# Shaping a helical minibinder against a DUF2508 family protein

The starting design was a 92-residue minibinder that laid two helices against a helical surface of its target, a DUF2508 family protein from Eubacteriales. Nothing here was measured: every structure and every effect on binding was predicted.

Target sequence: MRVFSFPFGKKKVPSPLELRQAQLLEDLTETRRQLAAARCLFQQASDQDLVAASVYEINALQARYSYLLHQAKLHEVRRSAWAAS

Starting design: DDDDFEEIIKEFRKEYYKEILPILELLVNFAKRLRARAEDDDDDDGEYKRRKLRRVIKVIRSAFEEAMALVEGTGDPEEQAKLEAARRRLRR

The two are predicted to dock like this:
Amino acid sequence: MRVFSFPFGKKKVPSPLELRQAQLLEDLTETRRQLAAARCLFQQASDQDLVAASVYEINALQARYSYLLHQAKLHEVRRSAWAAS
Amino acid sequence: DDDDFEEIIKEFRKEYYKEILPILELLVNFAKRLRARAEDDDDDDGEYKRRKLRRVIKVIRSAFEEAMALVEGTGDPEEQAKLEAARRRLRR
């Protein structure tokens, strides 16, 4: 069962690098969606314990987003080193 | 393909600031409300509430440090100044 889609017209199985790029973009997109949902919960919650839990969730999602951006940067550096080699 | 990926990542970095700054401002406002409640409460639970407040503030401060590190990569000093101003509101 496919979890993501590939461009039409290209039959070949994606390379390891292409799979990595697609996974990073999917994870970034999902993390942004989760962050927006956590923001909404934070703004709607009236229970102070639920609001505090939302703070921790927002922080974790932000850290994940930052991590994924760093991984994308490392992916570019590693790819360039291989090309130069 | 690789040029497309790099450009897409640049957009995610730019959108990160736009999304995170309002969230951080909301968190600062929450921390201020929590502090006011902890100060008004004279019972034995006050120390527990103050300890919980300190943990929440620490988490928010860490979130600001992460955001400032990422915005530094964009080189936009206005974004950095706005984040720093919001962070200063957390202190009192």

The binder's first helix made most of the contacts. Its Phe12 and Tyr16 met target Tyr65, while its Ile23, Leu26, Leu27 and Phe30 covered a largely hydrophobic patch around target Phe42, Val55 and Ile58. From the second helix, binder Ala63 and Glu66 formed hydrogen bonds with target Gln62 and Ser66. Each candidate was built from, and compared with, the best design up to that point, called the template.

## The contact face of the first helix

Y16F removed the hydroxyl from binder Tyr16, which hydrogen-bonded to target Gln62 and rested against Tyr65. In our computational screen, it was predicted to leave binding about unchanged, and the template was retained. The phenylalanine touched target Gln62, Tyr65, Ser66 and Leu69, so broader packing may have offset the lost hydrogen bond.

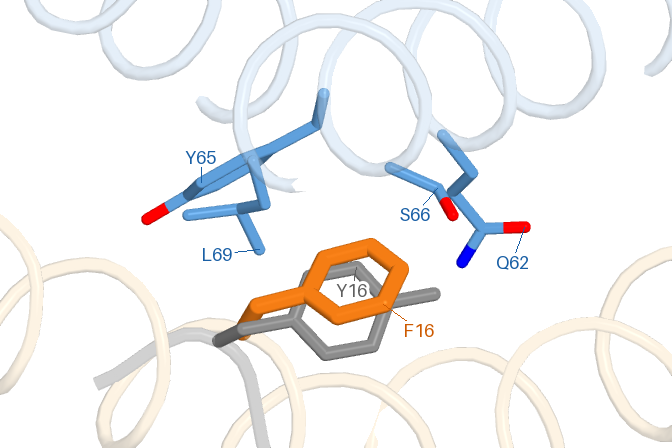
Y16F beside target Gln62, Tyr65, Ser66 and Leu69, with the old side chain gray, the new one orange and target residues blue. Dashes in these pictures mark polar contacts in a single prediction; only those that persist from model to model count as bonds in the text.

E15V/L27I/V56A altered binder Glu15, which lay against target Arg32; binder Leu27, against target Phe42, Val55 and Ile58; and binder Val56, which grazed target Val55 and Tyr56. The variant was predicted to bind about as strongly and was not adopted. The pose shifted: binder Val15 reached target Leu28 and binder Ala56 settled closer, but the isoleucine lost target Val55. Gains and losses apparently cancelled.

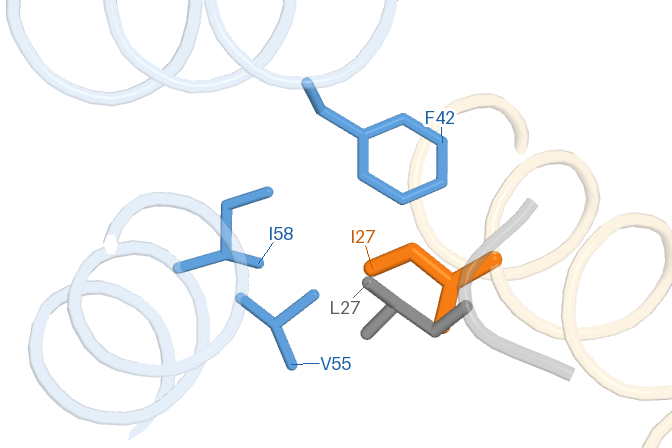
L27I with target Phe42, Val55 and Ile58.

F5E put a carboxylate in place of binder Phe5, whose ring touched target Gln21, Leu25, Ala72 and His75. Were the binder to take on F5E, the predicted result would be an improvement in binding, so this candidate became the template. Binder Glu5 lay against target Glu76 and Val77, and binder Phe12 and Tyr16 gained target Leu25 and Leu35, respectively. Removing the ring may have let the helix seat better farther along.

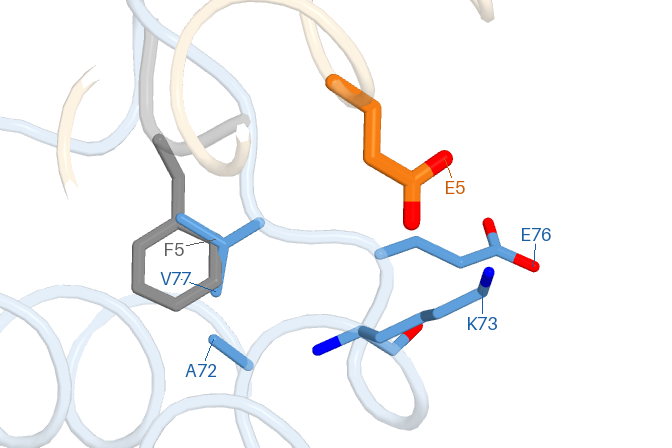
F5E, with the old binder laid onto the new pose, near target Ala72, Lys73, Glu76 and Val77.

E5W/L26A/F30Q replaced that glutamate along with binder Leu26, which contacted target Arg39, Phe42 and Gln43, and binder Phe30, which contacted target Phe42, Val51 and Ala52. Following these substitutions, the target was expected to be bound far worse than by the template. The tryptophan spread widely, from target Gln21 to Arg79, but the alanine kept only target Phe42 and the glutamine brought a polar amide onto the hydrophobic patch. Poorer coverage there was a plausible cause, although no substitution was isolated.

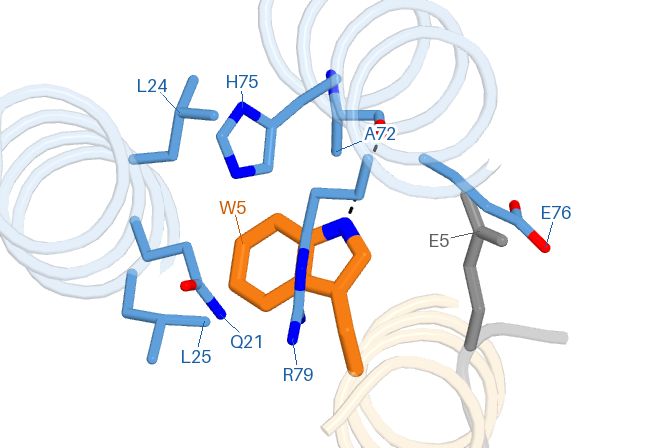
E5W among target Gln21, Leu24, Leu25, Ala72, His75, Glu76 and Arg79.

L27Y enlarged binder Leu27, which in this template touched target Phe42 and Val55. Our screen predicted weaker binding, and the template stood. The tyrosine kept both contacts and added target Ile58, so the contacts did not explain the loss.

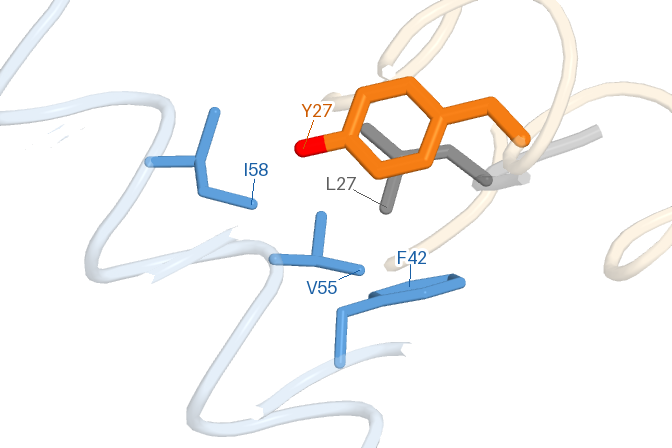
L27Y with target Phe42, Val55 and Ile58.

## The surfaces around target Ser66 and Phe42

E66F changed binder Glu66, which leaned on target Gln62 and hydrogen-bonded to Ser66. This variant was expected to bind much less strongly. The ring touched target Gln62, Ala63 and Ser66 but could not replace the hydrogen bond, suggesting that this polar site preferred a polar partner.

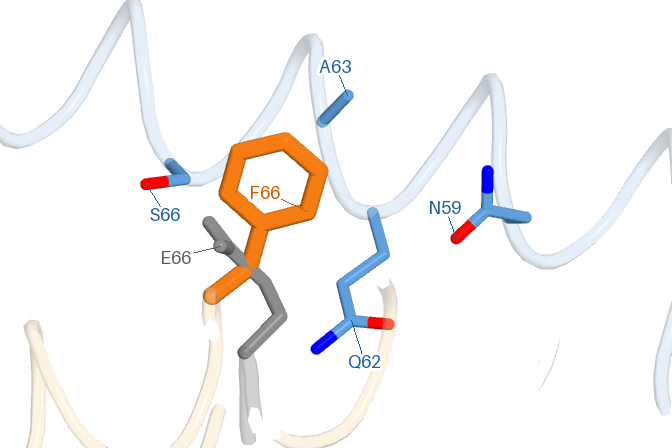
E66F near target Asn59, Gln62, Ala63 and Ser66.

P22L/E66F/T74D combined the same substitution with changes to binder Pro22, which brushed target Arg39, and binder Thr74, which had no consistent contact. Were the binder to take on all three, a loss of binding would be expected. The leucine met target Arg39, while the hydrogen bonds from binder positions 63 and 66 disappeared. Those bonds may have accounted for the loss, but the contacts did not show why it was milder than with E66F alone.

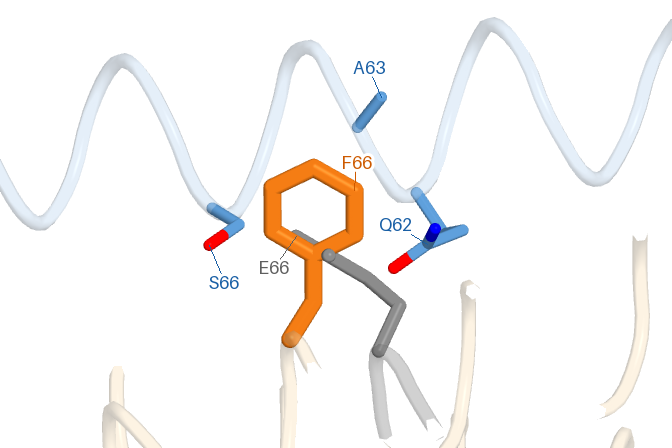
E66F with target Gln62, Ala63 and Ser66.

L26N/V59E/A63D made three binder residues polar: Leu26, beside target Phe42; Val59, against target Val55, Tyr56 and Asn59; and Ala63, with its backbone hydrogen bond to target Gln62. Afterward, the target was predicted to be bound far worse than by the template. No reliable binding arrangement emerged. Burying two new charges could have been costly, though the asparagine may also have contributed.

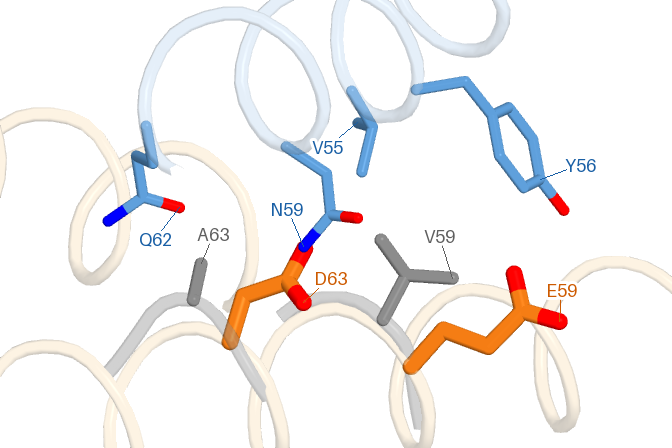
V59E and A63D, with the variant laid onto the earlier design's pose, near target Val55, Tyr56, Asn59 and Gln62.

L26Y changed only the binder leucine that lay among target Arg39, Phe42 and Gln43. In our screen, it was predicted to weaken binding greatly. The binder could not be placed with confidence, perhaps because a long, rigid ring did not fit where leucine had.

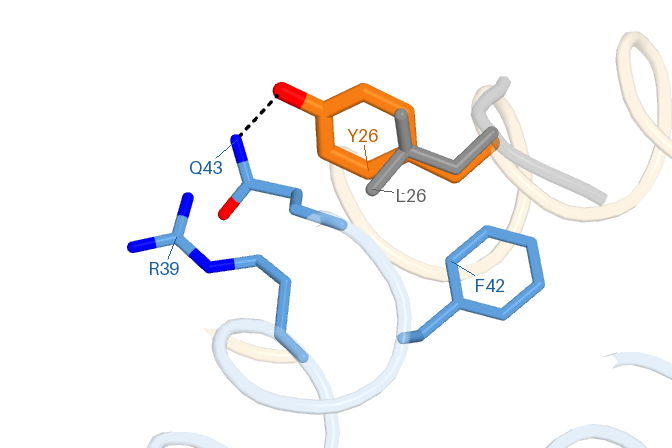
L26Y with target Arg39, Phe42 and Gln43.

## The rim and the neighboring hydrophobic patch

D1E/E5Y/I23M was built on a template still carrying only F5E. There, binder Asp1 formed a salt bridge with target Arg78, binder Glu5 touched target Glu76 and Val77, and binder Ile23 touched target Leu35, Arg39 and Ile58. The variant was predicted to bind less strongly. In a shifted pose, the tyrosine took up much of the original phenylalanine's site, the salt bridge vanished and the methionine lost target Leu35. This fitted the idea that a ring at binder position 5 seated the helix less well, without proving it.

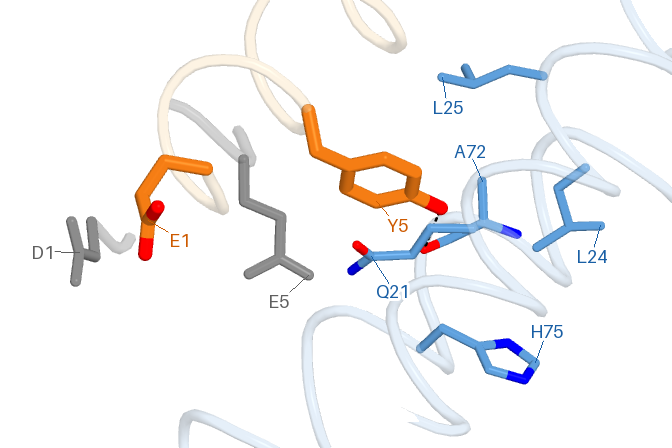
E5Y and D1E, with the old binder laid onto the new pose, and target Gln21, Leu24, Leu25, Ala72 and His75.

P22L alone replaced the binder proline that lightly touched target Arg39. Were the binder to adopt it, the computed result would be a loss of binding. The leucine engaged that arginine more fully, but binder Tyr16 lost its hydrogen bond to target Gln62. Proline often bends a helix, and here it may have helped align the contact face.

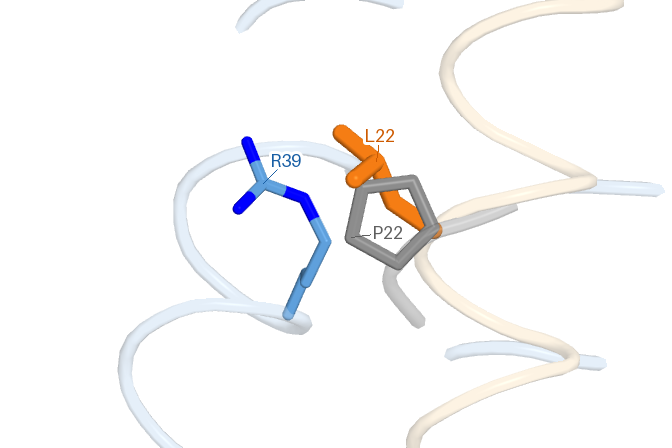
P22L beside target Arg39.

K49E reversed the charge of binder Lys49, a second-helix residue without lasting target contact. Following K49E, the target was expected to be bound worse than by the template. The glutamate made no lasting contact either, leaving no direct explanation, though longer-range electrostatics could have mattered.

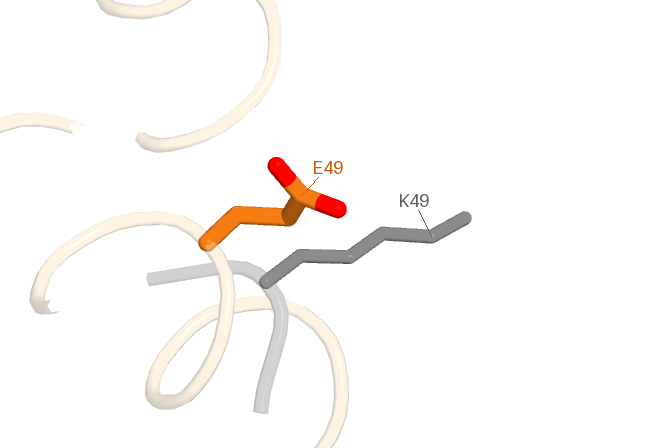
K49E, with no target residue close enough to be drawn.

L27Y/K32R/R37Q changed binder Leu27, against target Phe42 and Val55; binder Lys32, with no regular partner; and binder Arg37, against target Gln48. In our screen, the combination was predicted to strengthen binding, and it became the template. The tyrosine again added target Ile58, binder Gln37 hydrogen-bonded to target Gln48, and binder Arg32 made no stable contact. Because L27Y alone had been unfavorable, the gain seemed to need one or both companions, possibly through the new hydrogen bond.

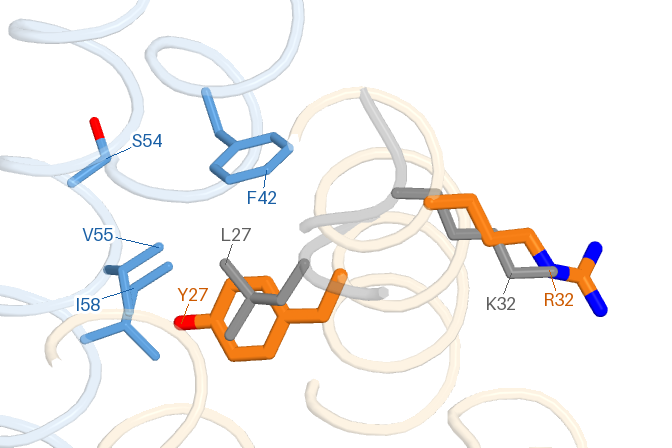
L27Y and K32R with target Phe42, Ser54, Val55 and Ile58.

## Where both helices meet target Gln62

Y16F/V59I/E66F altered binder Tyr16 and Glu66, the hydrogen-bond partners of target Gln62 and Ser66, and binder Val59, against target Val55, Tyr56 and Asn59. The variant was predicted to bind far less strongly than the new template. The isoleucine preserved the valine's contacts, but both hydrogen bonds went, and binder Leu70 left target Tyr65, Ser66 and Leu69. This part of the interface appeared to have loosened.

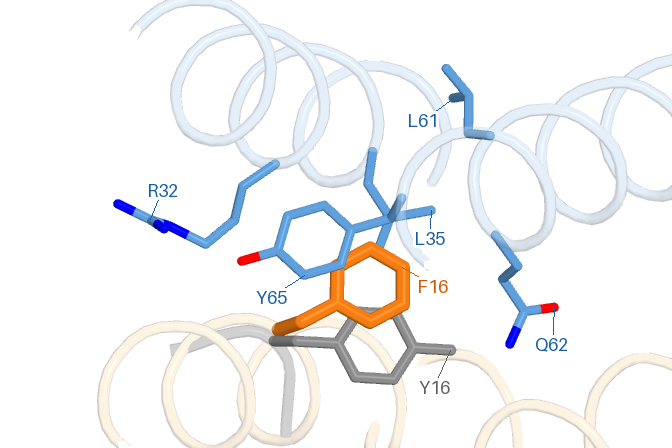
Y16F among target Arg32, Leu35, Leu61, Gln62 and Tyr65.

Y16F was then made alone, with binder Tyr16 now touching target Leu35 and Tyr65 and bonding to Gln62. Were this template to take on Y16F, a large loss of binding would be predicted. The ring kept its neighbors but lost the hydrogen bond, and binder Ile23 and Leu70 both lost contacts. Unlike in the starting design, the phenylalanine did not reach target Ser66 or Leu69, which may explain why a once tolerated substitution became costly.

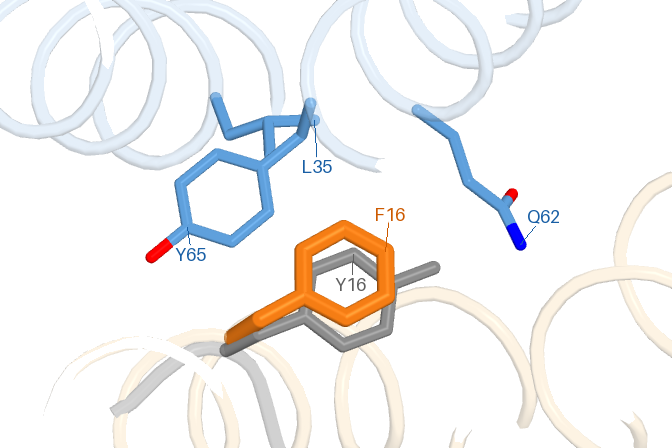
Y16F with target Leu35, Gln62 and Tyr65.

L26A/E66F/A67G changed binder Leu26, against target Arg39, Phe42 and Gln43; binder Glu66, bonded to target Ser66; and binder Ala67, which skimmed target Gln62. Following these substitutions, the target was expected to be bound far worse than by the template. The new alanine lost target Arg39, the phenylalanine lost target Ser66, and the glycine remained marginal. Reduced packing, the missing hydrogen bond and glycine's tendency to destabilize helices could all have contributed.

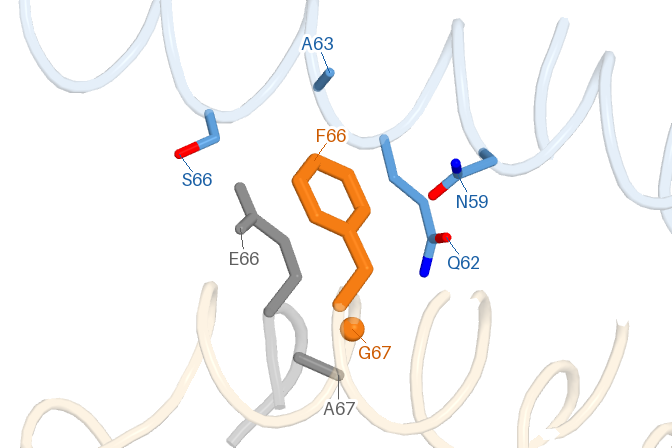
E66F and A67G near target Asn59, Gln62, Ala63 and Ser66.

## The whole interface

The best design carried F5E/L27Y/K32R/R37Q and was predicted, in a confidently modelled complex, to bind far better than the starting design.

Final design: DDDDEEEIIKEFRKEYYKEILPILELYVNFARRLRAQAEDDDDDDGEYKRRKLRRVIKVIRSAFEEAMALVEGTGDPEEQAKLEAARRRLRR

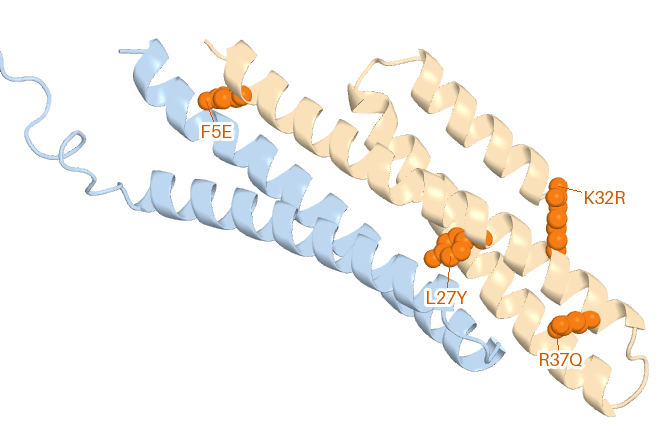
The final complex, with the target pale blue, the binder pale orange and the side chains that differ from the start as orange spheres.

The predictions favored a hydrophobic strip supported by specific polar contacts. Binder Phe12 covered target Leu25, Leu28 and Tyr65, while binder Ile23, Leu26, Tyr27, Phe30 and Val59 covered the region around target Phe42, Val55 and Ile58. On the binder, leucine was preferred at position 26, tyrosine at 16 to bond with target Gln62, and glutamate at 66 to bond with target Ser66. Glutamate was favored over phenylalanine at position 5, where it ultimately formed a salt bridge with target Arg79. Tyrosine at 27 was favored only alongside binder Arg32 and Gln37.

The predictions argued against tyrosine at binder position 26, phenylalanine at 66 or, in the final setting, at 16, leucine in place of Pro22, and glutamate in place of Lys49. Combined substitutions also cautioned, less directly, against small or polar residues at 26, a polar residue at 30 and acids at 59 and 63. Extra contact from a larger side chain was not, by itself, a reliable guide to better predicted binding.